The target is a Pili assembly chaperone N-terminal domain-containing protein from Pseudomonadota.

Target sequence: MGIVIPSLYGIFHTPQSEASLTMPSIDGTTLRVTAVNTGDAPASLIRAWVSSDLLAGATKVKLRNDDDALLVPGHKLLVFDIIPLLDEQGSYQHSLEMMSYITQNKPGPSTKVRFHVLQSDGRFAIQEFALSADDLFKLFRANADRCSAIDKVNFENGCIGAGVSADEP

Starting minibinder sequence: SYALDTMLEMSRDLIASMLRNSDTALATQQNINKLRQLKQIIENFYNDNPDLSKDERKEIEDMIERVDDAIAELQARLEELKVAEGL

Predicted structure:
Amino acid sequence: MGIVIPSLYGIFHTPQSEASLTMPSIDGTTLRVTAVNTGDAPASLIRAWVSSDLLAGATKVKLRNDDDALLVPGHKLLVFDIIPLLDEQGSYQHSLEMMSYITQNKPGPSTKVRFHVLQSDGRFAIQEFALSADDLFKLFRANADRCSAIDKVNFENGCIGAGVSADEP
Amino acid sequence: SYALDTMLEMSRDLIASMLRNSDTALATQQNINKLRQLKQIIENFYNDNPDLSKDERKEIEDMIERVDDAIAELQARLEELKVAEGL
């Protein structure tokens, strides 16, 4: 039988998480993000969303597997579906607006994907990653082609657009 | 430059998509309107950048012509769609 004598310092150790997100990429309508937790306790991904001067509320970010919101120690690949709530015309209008910003030698609209990560000790931070003009262009082109390939009426997956929103109080 | 190359690539993609996806009178009219917006953006870039080379100016002028050709194609399509839809 072995005797383990923890150091006096180790007796008072509280497990802690140190989770963060790295290396985001967009592929079609998905966002792929690596979570790294260098601590010894799990953290939680509370939510993900798009924050945009032009698109606030127009794009949902949905974690594909809800169980992946638990950020256990180690590395974990997170896959999100980015669901632009724009019909074909809204996607064209966004592309024109992005082009206008690029050609005026200005940064594109402030469009960021944001993640709320809650550490095991109650600390939280919002991590954000700017979407490049190229990423936004590819995303909205993919959405326009997706919406034109399917029936847009009664569609749950976000081909209902700004025209409907403009008519609502 | 990056702005010019990106503008030209985005313009080609938008024109192709709008030509492909103008299949109702309403969508076709909306896309004509957006092609006019595209033309204005391209013209503003041309006018705001006097330092463009001769070759760069030619590329932009060629793109403006492609936009005008697309508008003319959609205008003809719009008239056919209006007849087919009883408008």

Every structure and outcome described here is a computational prediction, and none has been confirmed by experiment.

The first variant combines M10E, I41V and F45Y, and all told it is predicted to bind far more weakly than the starting design, which remains the baseline. The binder's Met10, on helix 1, rests against the target's Met99 and Phe137. On helix 2, Ile41 covers target Leu96, Met99 and Ser100, while Phe45 meets target Thr103. The variant has no reliable docking. Placing a charge on this largely nonpolar surface is a plausible cause, though the mutations cannot be separated.

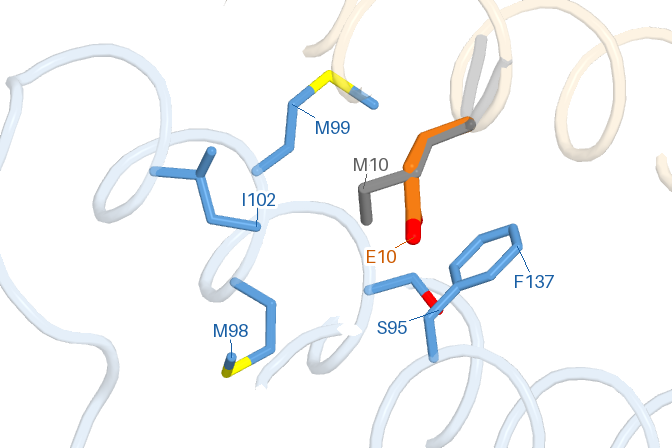
M10E, overlaid on the baseline pose near target Met99 and Phe137, with the old side chain gray, the new one orange and target residues blue. Only one of the repeated predictions is pictured each time, with dashes for its possible hydrogen bonds; the text follows the consensus of the predictions, so the two can differ.

In comparison to the baseline, the binder carrying L4M, M10F and K34H shows a predicted gain in affinity. Phe10 keeps methionine's contacts and also reaches the target's Asp134 and Lys138, suggesting that a broad ring fills this site better. On helix 2, His34 preserves lysine's hydrogen bond to target Gln89 and still lies against Tyr92, Gln93 and Leu96. Position 4 makes no lasting contact either way. The binder's Glu9 gains a salt bridge to target Lys138, while its Asp13 loses one to target Arg141. All three mutations enter the baseline.

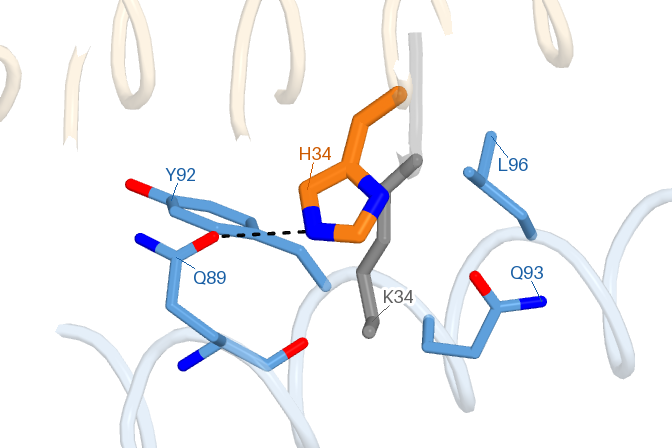
K34H beside target Gln89, Tyr92, Gln93 and Leu96.

When S11F, A27S, H34E and F45Y are applied, binding should weaken sharply. The binder's Ser11 and Ala27 only graze the target's Met99 and Gln89, respectively, and no dependable pose emerges after mutation. Glutamate may cover target Tyr92 and Leu96 less well than His34 does, and a ring at position 11 may crowd the interface.

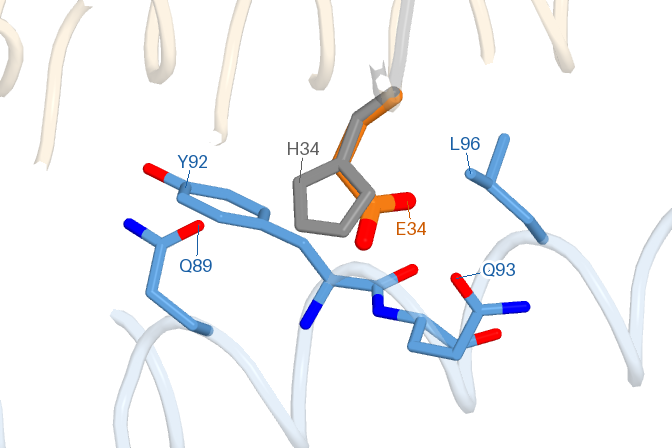
H34E, overlaid on the baseline pose near target Gln89, Tyr92 and Leu96.

The binder bearing E9Y, Q37L and L38F is expected to stick far less well than the baseline. Its Glu9 had paired with the target's Lys138, albeit near the like-charged Asp134. Binder Gln37 had hydrogen-bonded to target Gln93, and Leu38 had nestled against target Leu96 and Met99. The new placement is uncertain, but phenylalanine may be too bulky for the space that leucine fills.

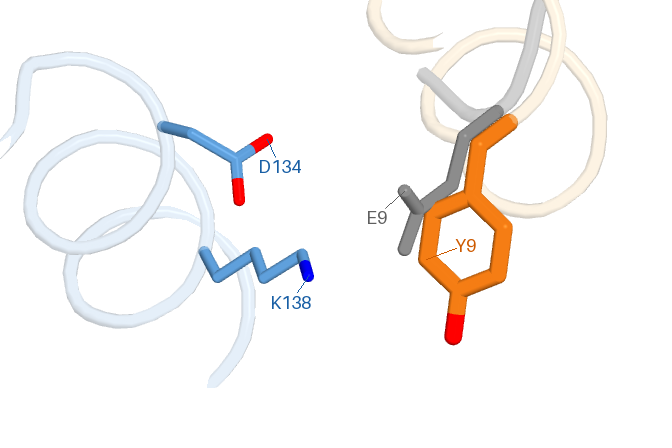
E9Y, overlaid on the baseline pose near target Asp134 and Lys138.

Taken together, T6I, M18I and K54D give weaker predicted binding. Binder positions 6 and 18 still touch the target's Ile102 and Tyr92, respectively, and position 54, on helix 3, stays out of contact. The differences lie elsewhere: binder Leu14 trades target Ser95 and Arg141 for Leu96, and binder Tyr2 no longer leans on target Asp134. A small shift of helix 1 may account for the loss.

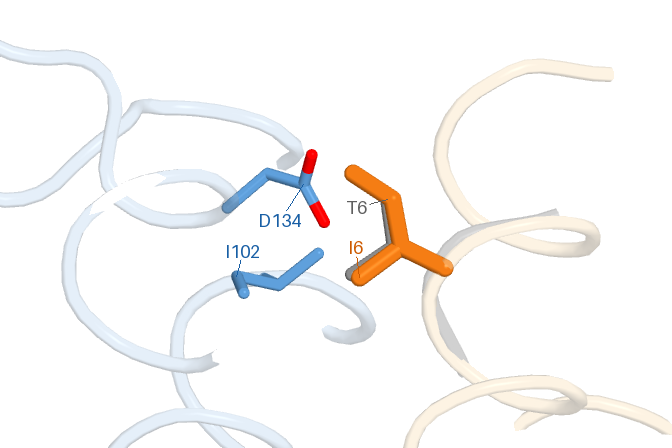
T6I beside target Ile102 and Asp134.

Relative to the baseline, the variant carrying E9K, Q30E and F45L shows a large loss of computed affinity, and its position on the target is unresolved. Lysine at binder position 9 would face the target's Lys138 with a like charge. Q30E adds a charge beside target Gln89, and F45L removes the ring that lay on target Thr103. Any of these could contribute.

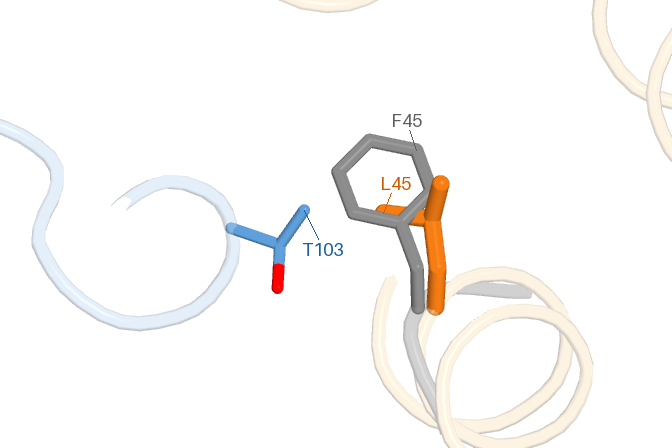
F45L, overlaid on the baseline pose near target Thr103.

With Y2F, F10L, L14N and I41M, the hold on the target should loosen greatly. No credible complex is obtained. The binder loses the Tyr2 hydroxyl, which presumably supplied the hydrogen bond to the backbone of target Asp134, and Ile41 becomes a more flexible methionine. Shrinking Phe10 while making Leu14 polar probably erodes the hydrophobic face of helix 1, where Leu14 had touched the target's Tyr92, Ser95 and Arg141.

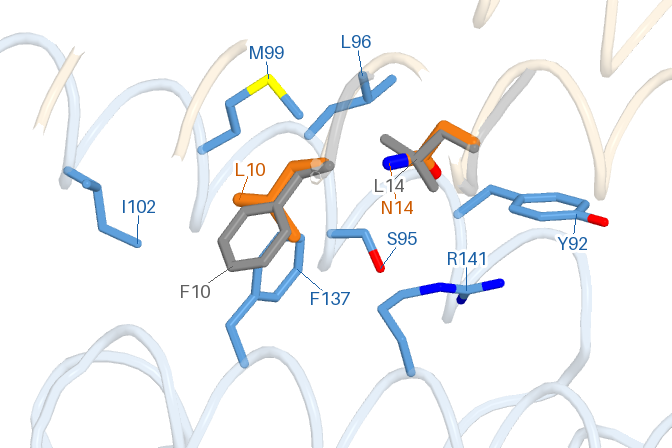
F10L and L14N, overlaid on the baseline pose near target Tyr92, Met99 and Phe137.

A binder bearing T6G, E9V, F10I and L14A is predicted to adhere much worse than the baseline. All four side chains on helix 1 become smaller, and the model finds no convincing fit. The likely cost is lost packing along the target's Ile102, Met99, Phe137 and Tyr92. Glycine also tends to destabilize helices.

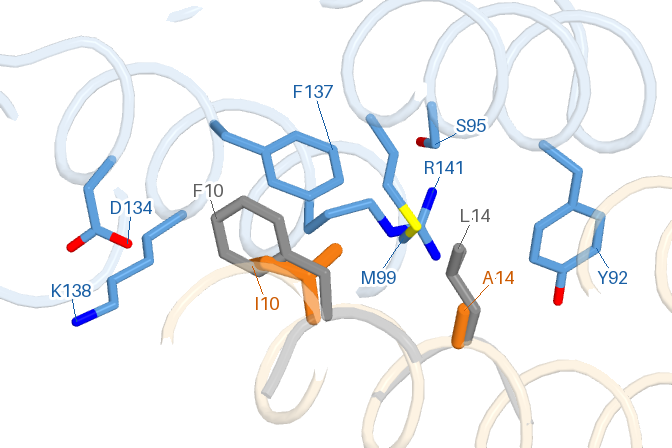
F10I and L14A, overlaid on the baseline pose near target Tyr92, Met99 and Phe137.

Overall, the F10D, R20Y and F45D variant binds far more weakly in the prediction, with no trustworthy pose. Aspartates replace the binder's rings on both contacting helices, and the one at position 10 would sit close to the target's own Asp134. R20Y also removes the positive charge that formed a salt bridge with target Asp145. Both packing and charge pairing probably suffer.

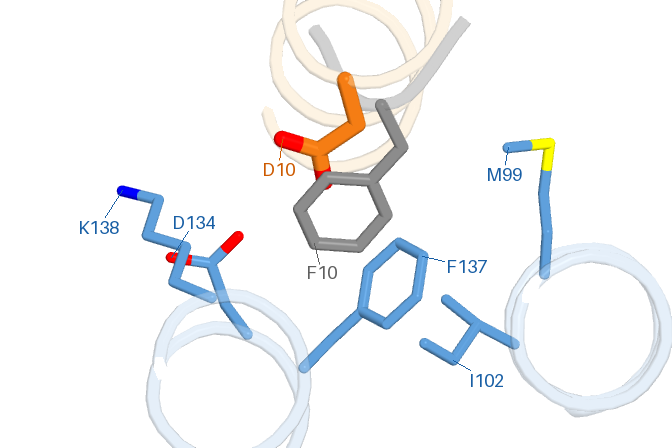
F10D, overlaid on the baseline pose near target Met99, Asp134 and Phe137.

Against the baseline, the binder carrying T6N, F10H, M18E and N21W shows a steep drop in modelled affinity. Its docking is undetermined, so only the former contacts offer clues. Binder positions 6, 10 and 18 become more polar where they had met the target's Ile102, Phe137 and Tyr92, respectively. The much larger tryptophan is also unlikely to reproduce the hydrogen bonds from binder Asn21 to target Glu88 and Tyr92.

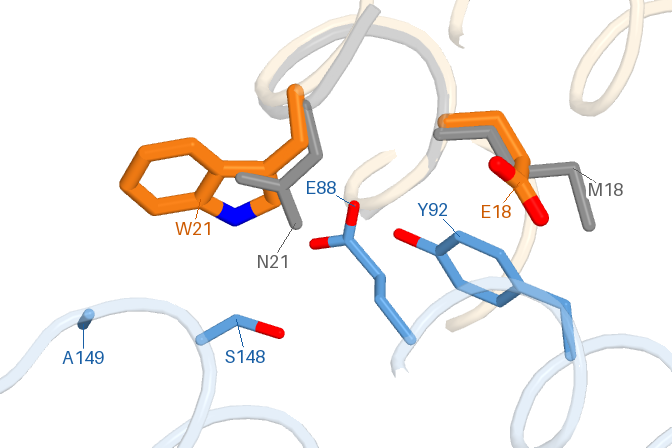
N21W and M18E, overlaid on the baseline pose near target Glu88, Tyr92 and Ser148.

Once T6Q, E9Y, S11G and L38F are introduced, binding should weaken substantially. The binder's Gln6 leaves target Ile102, Tyr9 lies on target Arg141 instead of pairing with Lys138, and Gly11 makes no stable contact. Binder Phe38 retains target Leu96 but loses Met99. Meanwhile, the binder's Phe10 slides from target Asp134 and Lys138 toward Ser95 and Leu96, suggesting that helix 1 is displaced from a better seat.

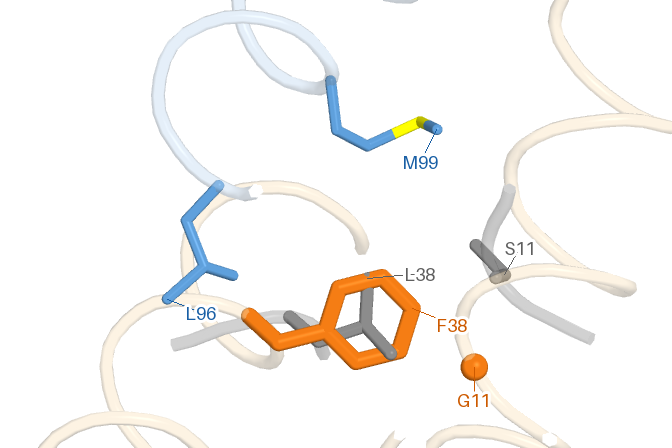
L38F and S11G beside target Leu96 and Met99.

The variant bearing E9L, M18P, I41L and F45Q is expected to cling far less tightly than the baseline, and it cannot be placed with confidence. Proline lacks the backbone hydrogen that a helix needs, so it may distort helix 1 where the binder meets target Tyr92. The other mutations remove the charge facing target Lys138 and reshape helix 2 over target Leu96 and Thr103.

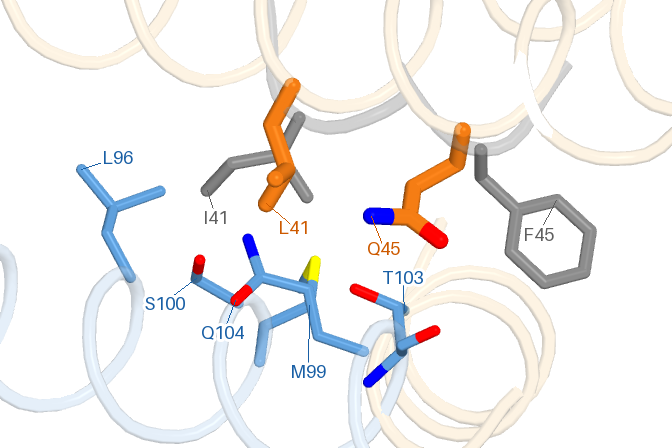
I41L and F45Q, overlaid on the baseline pose near target Leu96, Met99 and Thr103.

On balance, F10M, M18I, A25V and H34R yield much weaker predicted binding. The binder's restored Met10 touches target Met98, Met99 and Phe137 but gives up Asp134 and Lys138, consistent with a preference for phenylalanine. Binder Arg34 adds a hydrogen bond to the backbone of target Gln89 while losing Gln93. Binder Ile18 stays on target Tyr92, and Val25 has no persistent partner. As in the earlier M18I variant, binder Leu14 slips off target Ser95 and Arg141.

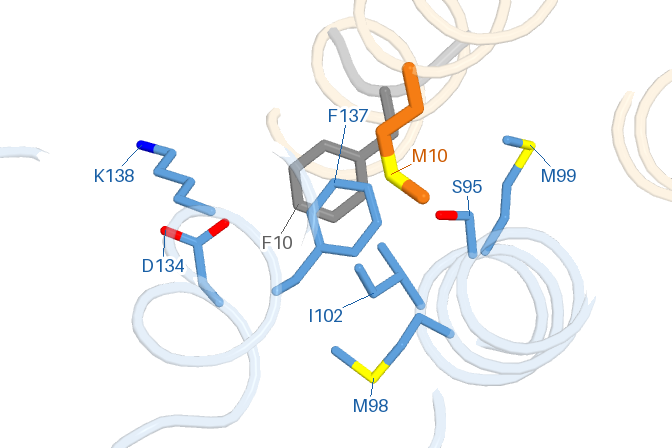
F10M beside target Met98, Met99, Asp134, Phe137 and Lys138.

Compared with the baseline, the binder carrying S17L, I41H and N49M shows a severe loss of predicted affinity and no well-defined pose. Its Ser17 had hydrogen-bonded to the target's Tyr92, Arg141 and Asp145, a role that leucine's side chain cannot fill. Histidine at binder position 41 brings a polar ring against target Leu96 and Met99. The binder's loop residue Asn49 only brushed target Lys106, so it seems a less likely cause.

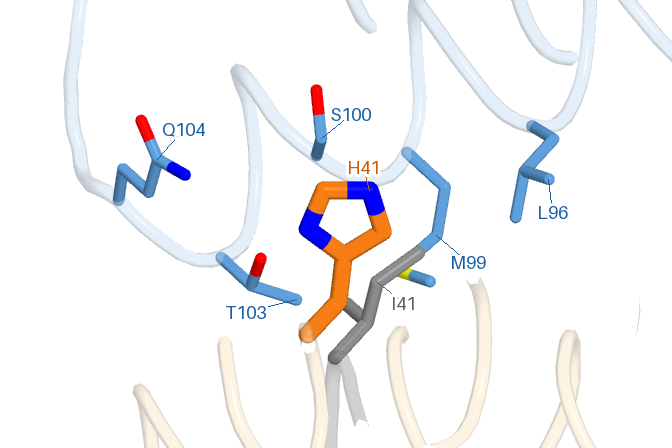
I41H beside target Leu96, Met99, Ser100 and Thr103.

When T6V, Q30P, Q37N and E65A are applied, binding should strengthen greatly. The binder's Val6 offers a wholly nonpolar side chain to target Ile102, which binder Phe10 now also reaches. Binder Pro30 stays on target Gln89, Asn37 keeps target Leu96 but loses the hydrogen bond to Gln93, and position 65 remains out of contact. Binder Tyr2 gains a hydrogen bond to target Asp134, while Glu9 loses both its salt bridge to target Lys138 and its unfavorable proximity to Asp134. Snugger packing may help, but the contacts do not fully explain so large a gain. All four mutations are retained.

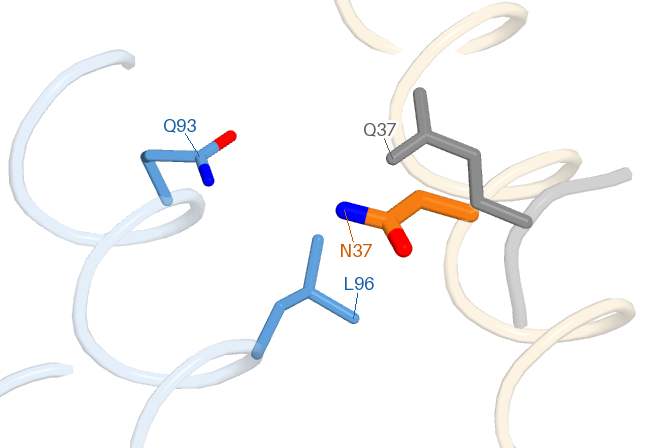
Q37N beside target Gln93 and Leu96.

This last variant is the best overall. It carries L4M, T6V, M10F, Q30P, K34H, Q37N and E65A, has a confidently modelled interface, and is predicted to bind far better than the starting design.

Final sequence: SYAMDVMLEFSRDLIASMLRNSDTALATQPNINHLRNLKQIIENFYNDNPDLSKDERKEIEDMIARVDDAIAELQARLEELKVAEGL

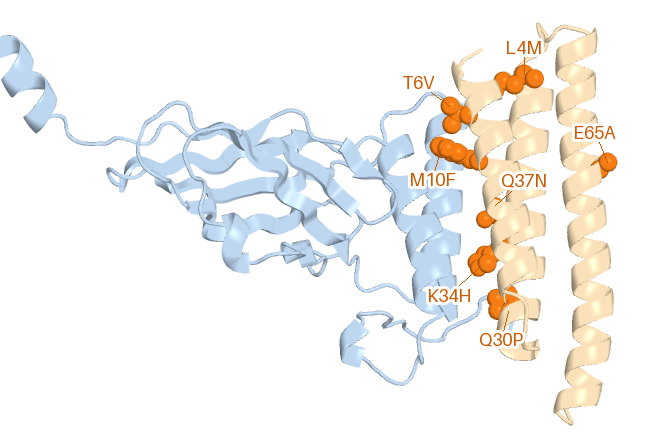
The final complex, with the target pale blue, the binder pale orange and side chains that differ from the start as orange spheres.

Because mutations always came in groups, preferences at single positions remain inferences. The predictions favor a hydrophobic binder face over the target's Tyr92, Leu96, Met99, Ile102, Thr103 and Phe137. On binder helix 1, this means a compact valine at 6, phenylalanine at 10, leucine at 14 and methionine at 18. On helix 2, it means leucine at 38, isoleucine at 41 and phenylalanine at 45.

Around that core, the models favor small hydrogen-bonding side chains at binder positions 17 and 21, facing target Tyr92 and Asp145. They also pair binder Asp13 with target Arg141, binder Arg20 with target Asp145, and binder His34 with target Gln89. The polar bonds from binder positions 9 and 37 appear dispensable. The predictions argue against charged, polar or much smaller residues in the core, extra bulk at binder positions 17, 21 and 38, and proline within helix 1, although proline is tolerated at position 30, early in helix 2.